The target is bacterial Sigma-A, possibly a single domain of it: MAQQINLALKSLTPREEKVIRLRFGLDDGRPRTLEEVGRDFGVTRERVRQIEAKAIRKLHSRKCLSLLNGLIE

The starting binder is a nanobody (VHH): QVQLQESGGGLVQPGGSLRLSCTASESILDLLTIGWYRQISGKERELVARIIPVLGLTDYSDSVKGRFTITRDNTKNTVYLQMNSLKRGDTAVYYCNARIDSRGRVVDIWGQGTQVTVSS

This is the structural model for those sequences.
Amino acid sequence: MAQQINLALKSLTPREEKVIRLRFGLDDGRPRTLEEVGRDFGVTRERVRQIEAKAIRKLHSRKCLSLLNGLIE
Amino acid sequence: QVQLQESGGGLVQPGGSLRLSCTASESILDLLTIGWYRQISGKERELVARIIPVLGLTDYSDSVKGRFTITRDNTKNTVYLQMNSLKRGDTAVYYCNARIDSRGRVVDIWGQGTQVTVSS
């Protein structure tokens, strides 16, 4: 599971990856709000939302979806 | 606010199978997590299975691994819990749960629960 998500996350910038990991609690099981992540990065919640949206679009490409969905099957 | 509707509970013999459904009133891709907890009589609610819908990642309690499978249908805003090889110890009220980011807080949303009874 962690190796599969790590491969999919390679398509992201380091900032995008860190936002995804924090928002969904991939490392510690505790999801965080946009505001919490914004405080960690010194940016607004709207900026975090934009970073997350771009990251999710990248992860939803056919290549990245295959890594996430097909390997989990 | 997001609402969750469960279905699929019932009475089944040991070794049998059931499939639970949970339909969200909004896209499940907007949820941080969605899945099931259960409450065995006399015990606290415990995680059964959950999924991060945006990523497709799943998490199972050790007591159900290999027997229960959570899946999703994003077009129907629905998650399913396939419960196989049911045991008497699986008897519980099963609750659908979602976690959302609501105005700067992570909030739990709960369904009403559906009874699963494993009895011969």

The site combines a hydrophobic patch, around the target's F24, L26 and I56, with a polar region around its R23 and T33. The binder's L32 in CDR1 and I52, V54 and L55 in CDR2 gather around the target's F24. From CDR3, D101 forms a salt bridge with the target's R23, rests against T33 and hydrogen-bonds to the backbone of L34.

Numbering runs sequentially along each chain, without an antibody scheme. Edits always name binder residues, and the parent sequence is the best design so far. Every structure here, and every verdict on stronger, weaker or unchanged binding, comes from computation rather than measurement.

## Design 1

G56P+L57F+D101S is predicted to be a major setback. No reliable complex emerges, so the new contacts are unknown. Serine gives up the charge that pairs D101 with the target's R23. In CDR2, proline restricts a flexible backbone, and phenylalanine enlarges a side chain lying against the target's M1 and I5. Any of these could be responsible.

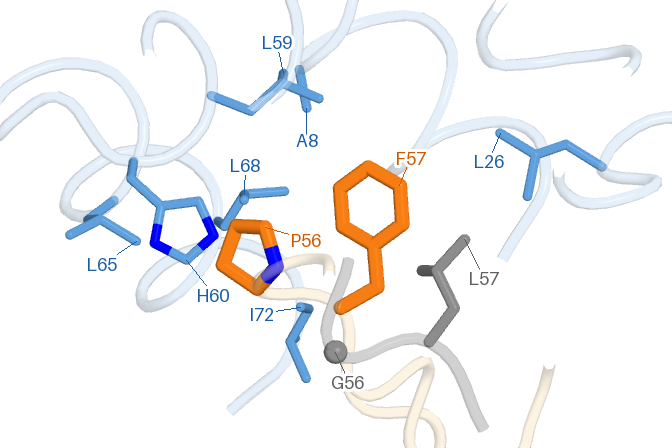
L57F and G56P near the target's A8, L59 and L68, with old side chains gray, new ones orange and target residues blue. In every panel, a dashed line is a polar contact in that particular model; the discussion ignores those that don't recur across predictions.

## Design 2

Should the binder carry D101G+R105N, its predicted affinity will fall sharply, with no dependable placement on the target. The binder's R105 only grazes the target's T33, whereas D101 supplies a salt bridge and a backbone hydrogen bond. Losing the carboxylate is the more plausible cause.

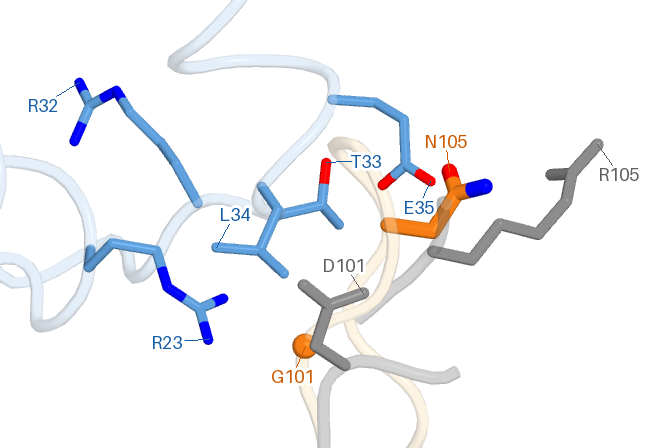
D101G and R105N, laid onto the parent pose, near the target's R23, T33 and L34.

## Design 3

The L55F+G56A+D101E variant is expected to bind about as well as the parent sequence. The binder's F55 keeps the target's I20 and F24 while trading L26 for L59, and A56 meets the target's I72. Glutamate preserves the aspartate's interactions and also pairs with the target's R45. The added contacts bring no net gain, and the edits are not kept.

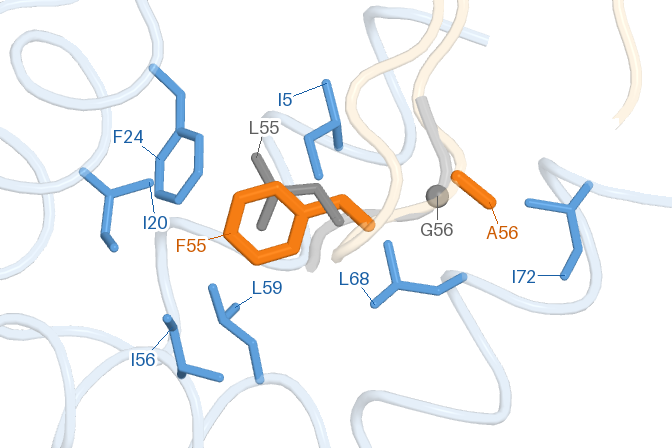
L55F and G56A among the target's I20, F24, L59 and I72.

## Design 4

L32I+I52M+L55P is likely a severe setback, and the model cannot settle on a complex. All three original side chains touch the target's F24. Their replacements are nonpolar but differently shaped, and proline also removes a backbone NH, so hydrophobicity alone seems insufficient here.

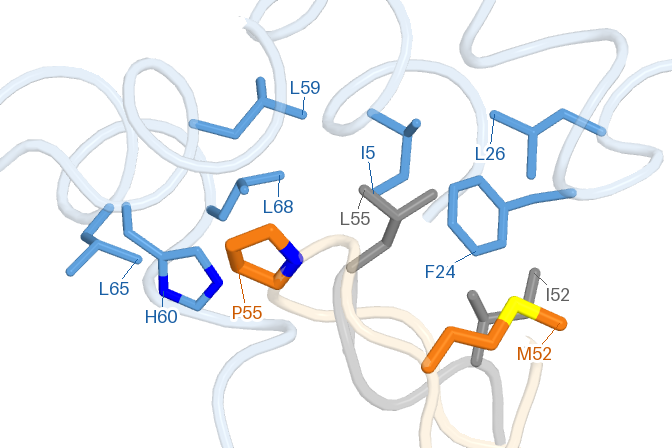
L55P and I52M near the target's F24, L26 and L59.

## Design 5

With L32I+G56I+T58S, computed affinity drops steeply and the binding geometry becomes uncertain. Isoleucine branches closer to the backbone than leucine and may fit poorly against the target's F24 and P31. The binder's G56 and T58 make only marginal contact, though replacing glycine could strain CDR2.

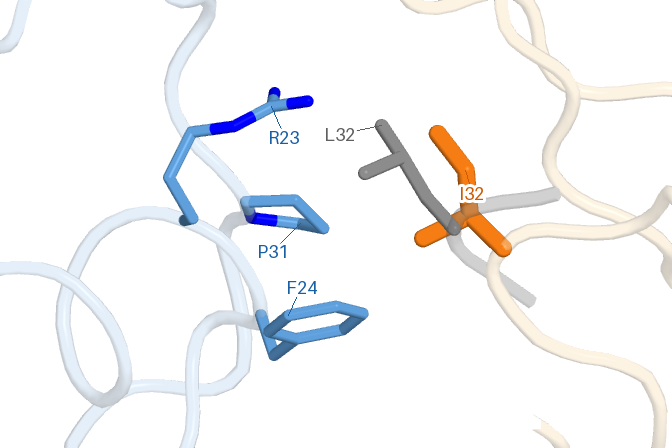
L32I beside the target's R23, F24 and P31.

## Design 6

The L32Y+V54F+D101Y variant is predicted to bind far worse, without a trustworthy pose. Two rings replace aliphatic side chains that already fit against the target's F24, which may crowd the patch. Tyrosine at 101 also cannot form the salt bridge to the target's R23.

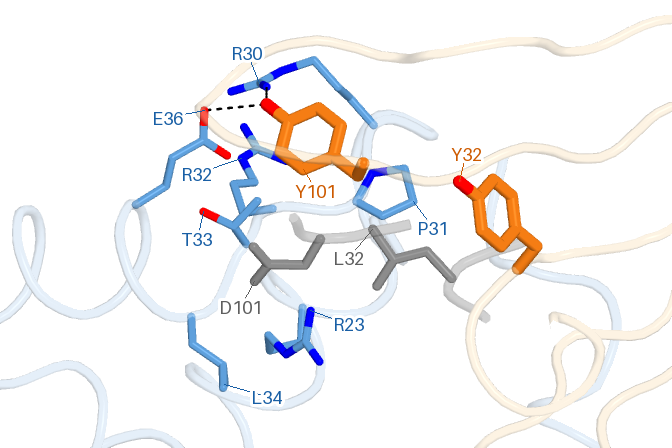
D101Y and L32Y near the target's R23, P31, T33 and L34.

## Design 7

L55V+D101Y+G104Y is likely a large step back, yielding no convincing complex. Valine shortens a side chain touching the target's I20, F24 and L26. The tyrosines remove the binder's charge opposite the target's R23 and add bulk near its T33 and E35. These effects cannot be separated.

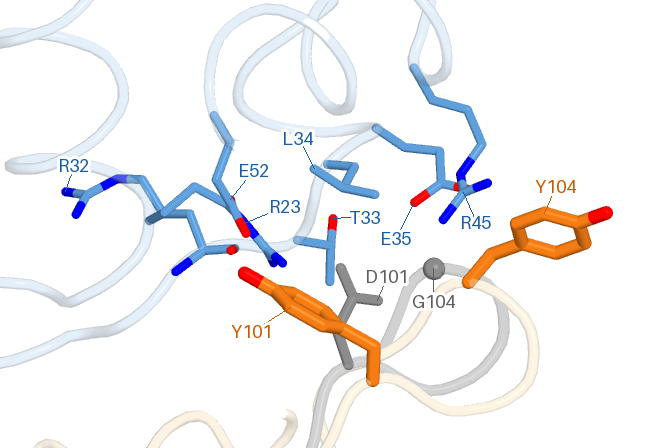
D101Y and G104Y, placed on the parent pose, near the target's R23, T33 and E35.

## Design 8

Should the binder carry L55Y+L57W+D101Y, its affinity is expected to plunge. Its placement is unresolved. Two CDR2 leucines facing nonpolar target residues become bulky aromatics, although a ring at 55 is accommodated in design 3. That design keeps an acid at 101, which this one lacks.

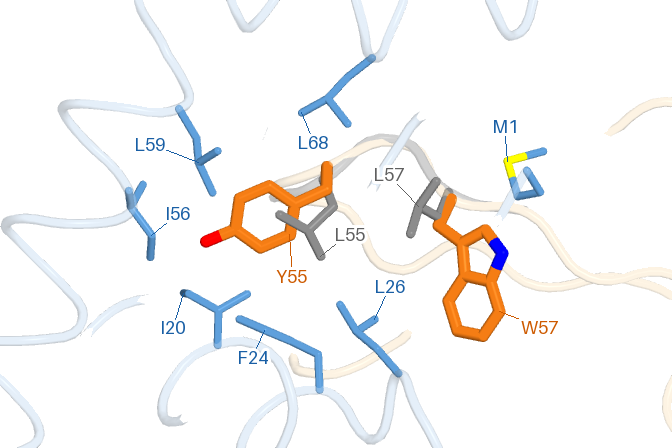
L55Y and L57W, overlaid on the parent pose, near the target's M1, F24 and L26.

## Design 9

The D30S+D101S+S102V variant binds much worse in the prediction, with no clear docking position. Neither D30 nor S102 of the binder touches the target consistently. This points more directly to the lost link between D101 and the target's R23, although changes in loop shape remain possible.

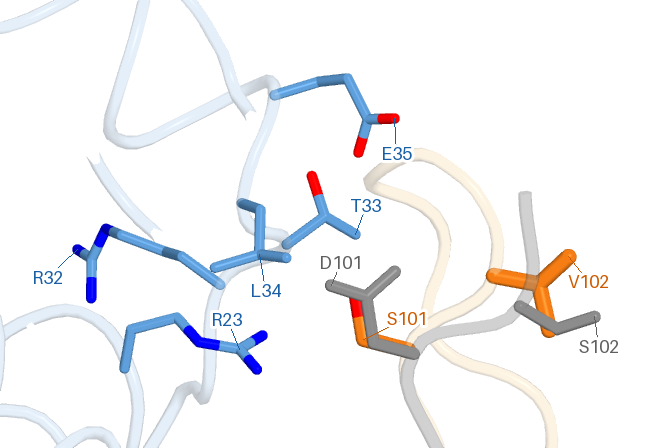
D101S and S102V, set on the parent pose, near the target's R23, T33 and L34.

## Design 10

L32G+G56D+R99I is computed to be a heavy setback, and no credible arrangement is found. Glycine removes the side chain covering the target's F24 and P31. Aspartate adds charge to a largely nonpolar stretch of CDR2, and isoleucine replaces an arginine skimming the target's G29 and P31. Keeping D101 is apparently not enough.

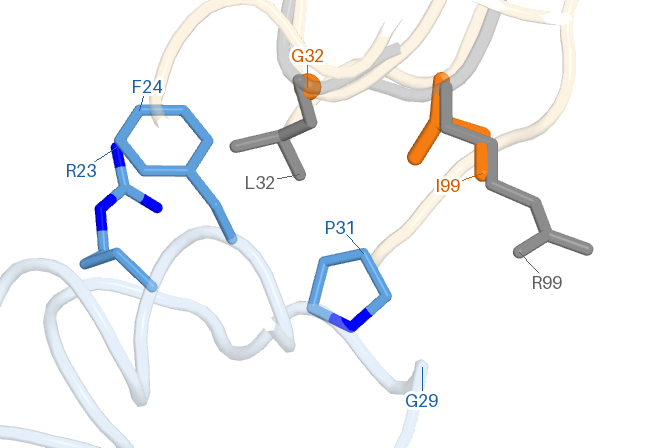
L32G and R99I, laid onto the parent pose, near the target's F24, G29 and P31.

## Design 11

Should the binder carry I34V+L55A+T58S, its predicted affinity will rise. Alanine gives up leucine's contacts with the target's I20, F24 and L26 and only brushes I56 and L59. The binder's V34 makes no steady contact, and S58 lies lightly against the target's M1 and I5.

The pose shifts, however. The binder's R50 now hydrogen-bonds to the backbone of the target's G25 and L26, and its I52 reaches that same L26, while its L57 leaves the target's M1. A smaller residue at 55 may let the loop settle differently, but no edit is tested alone. All three enter the parent sequence.

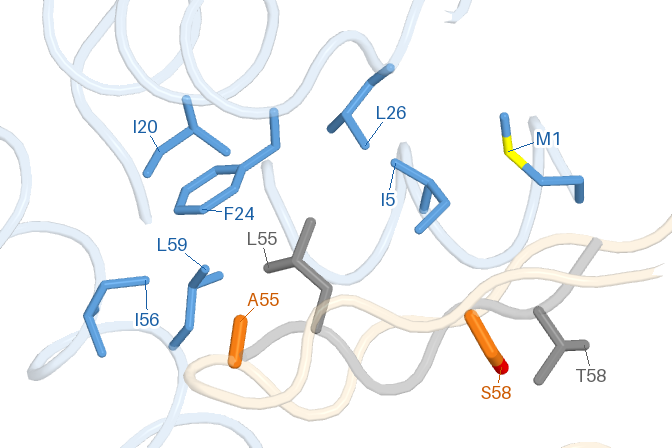
L55A and T58S near the target's M1, I5, F24, L26 and I56.

## Design 12

The I52T+A55M+D101W variant is expected to bind far worse than the new parent sequence, and its pose is indeterminate. Threonine puts a hydroxyl where isoleucine meets the target's F24 and L26, methionine restores bulk at 55, and tryptophan removes the charge facing the target's R23. Both parts of the site are disturbed together.

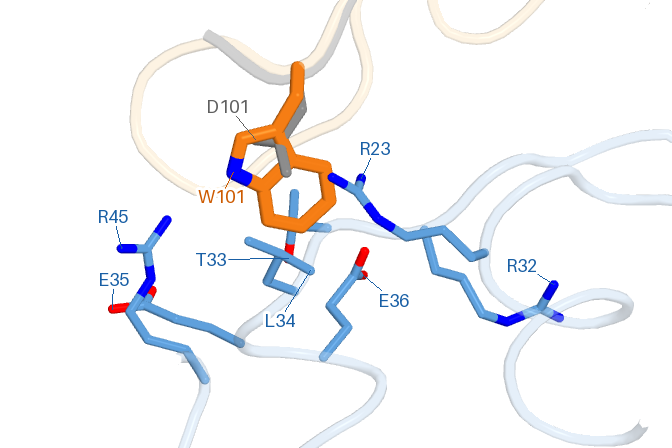
D101W, placed on the parent pose, near the target's R23, T33 and L34.

## Design 13

S58Y+D59E+R99G is likely a serious setback, leaving no well-defined complex. In the parent sequence, R99 hydrogen-bonds to the backbone of the target's G29 and lies against P31, and glycine has no side chain for either job. The other edits enlarge residues near the target's M1 and may also contribute.

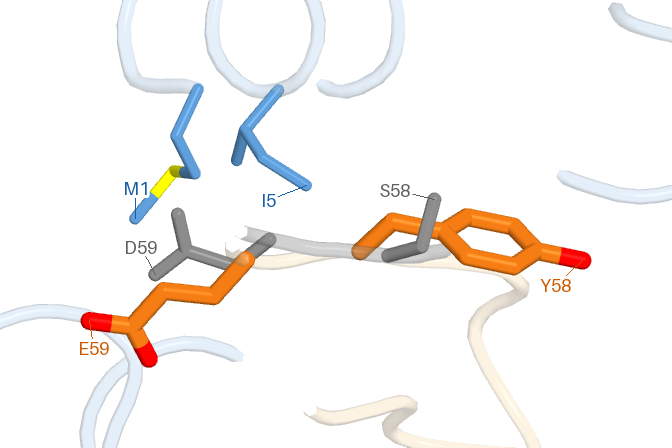
D59E and S58Y, overlaid on the parent pose, near the target's M1 and I5.

## Design 14

With L32F+R50N+S58T, modelled affinity falls a long way and the binder cannot be placed reliably. Asparagine is probably too short to reproduce the hydrogen bonds from R50 to the target's G25 and L26 backbone. Phenylalanine may crowd the target's F24 and P31, while T58 simply restores the starting residue.

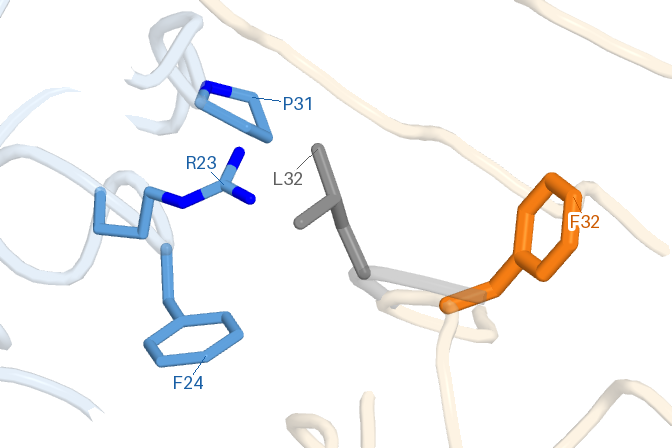
L32F, set on the parent pose, beside the target's R23, F24 and P31.

## Design 15

The R99E+D101S variant is predicted to bind worse, and in a different pose. The binder's E99 forms a salt bridge with the target's R49, and S101 touches the target's R57. These replace the earlier contacts with the target's G29, P31, R23, T33 and L34. The new charge pair does not appear to repay that loss.

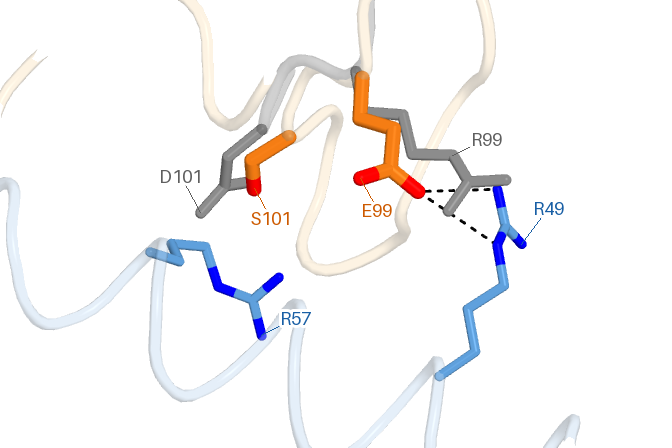
D101S and R99E near the target's R49 and R57, with the old binder laid onto the new pose.

## Design 16

R50P+I52F+D101E is computed to be a major setback. The binder's E101 retains the salt bridge and backbone hydrogen bond, and F52 still touches the target's F24 and L26. Proline at 50, however, loses both hydrogen bonds to the target's G25 and L26 and may distort the binder's backbone. It is the leading suspect, though not isolated.

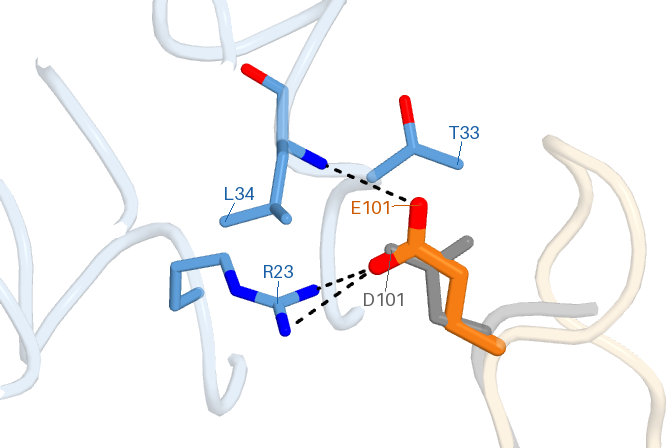
D101E beside the target's R23, T33 and L34.

## Design 17

Should the binder carry T33F+L57F, its affinity is expected to fall greatly. Both rings find partners: F33 rests on the target's F24 and P31, and F57 on its I5 and L68. Yet the binder's R50 loses its backbone hydrogen bonds, and I52 loses the target's L26. Added bulk seems to displace contacts worth more than those it creates.

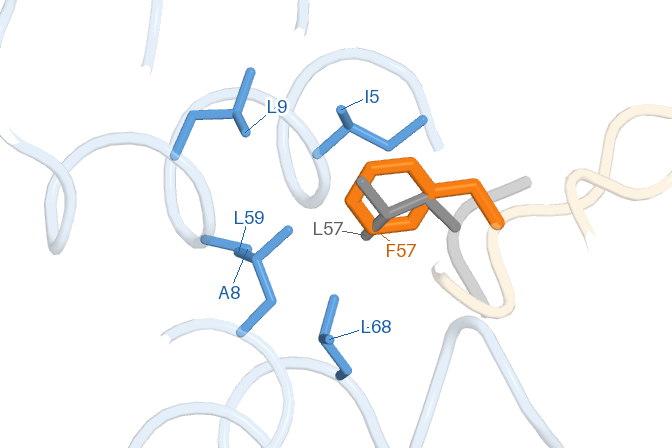
L57F among the target's I5, A8, L9, L59 and L68.

## Design 18

The G104H+D108E variant binds better, according to the prediction. Like the glycine before it, H104 only skims the target's T33 and E35, and position 108 still makes no consistent contact. The binder's R103 now lies against the target's R45, despite their like charges. These contacts do not readily explain the gain, which may reflect a change in CDR3 shape. Both edits join the parent sequence.

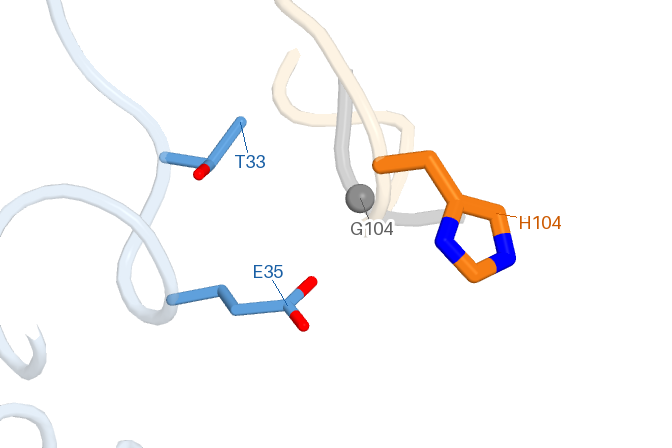
G104H near the target's T33 and E35.

## Design 19

L57R+R105S is likely a severe setback, with no secure pose. Both original residues touch the target only lightly, L57 at the target's A8 and L9 and R105 at its T33. Placing a charge beside nonpolar residues could be costly, but an effect of serine on CDR3 cannot be excluded.

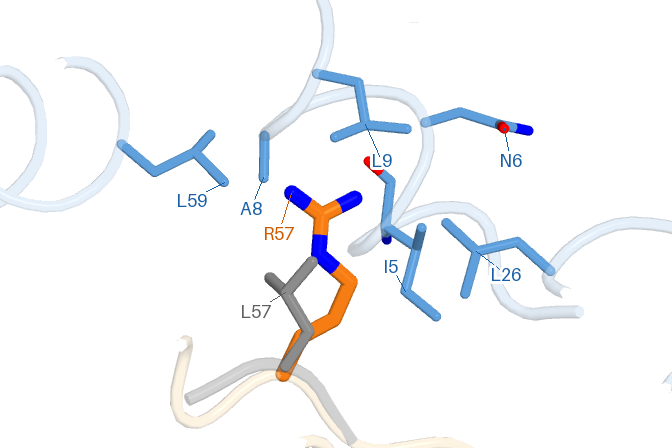
L57R, laid onto the parent pose, near the target's I5, A8 and L9.

## What the predictions favor

The best sequence overall is design 18, carrying I34V+L55A+T58S+G104H+D108E: QVQLQESGGGLVQPGGSLRLSCTASESILDLLTVGWYRQISGKERELVARIIPVAGLSDYSDSVKGRFTITRDNTKNTVYLQMNSLKRGDTAVYYCNARIDSRHRVVEIWGQGTQVTVSS

It is predicted to bind far better than the starting nanobody, although the modelled interface is only moderately confident.

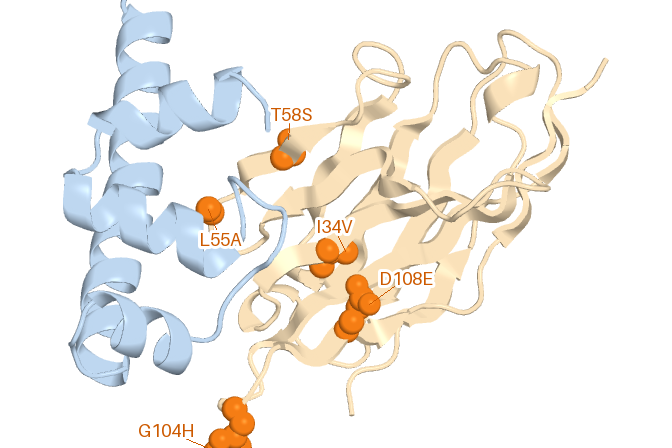
The final complex, with the target pale blue, the binder pale orange and side chains that differ from the start as orange spheres.

The predictions favor aliphatic side chains around the target's F24. The binder's L32 also covers the target's P31, I52 reaches its L26, and V54 touches its I56 while making a backbone hydrogen bond to H60. Every design altering these three fares much worse, though always alongside other edits. Position 55 is more accommodating, with alanine in the best design and phenylalanine in a neutral one.

Around this patch, the predictions favor polar side chains that reach the target's backbone. In the final model, the binder's R50 bonds to the target's G25, R99 to its G29, and D59 to its M1 and A2. Position 101 appears to need an acid to pair with the target's R23 and bond to the L34 backbone. Aspartate serves, glutamate can keep those contacts, and every design with an uncharged residue there is predicted to bind worse.

The changes to avoid, on this computed evidence, are removing that acid, replacing the arginines at 50 and 99, introducing proline into CDR2, and probably adding bulk or charge at 57. A larger side chain that gains contacts is a poor trade if it displaces the hydrogen bonds and close fit already in place.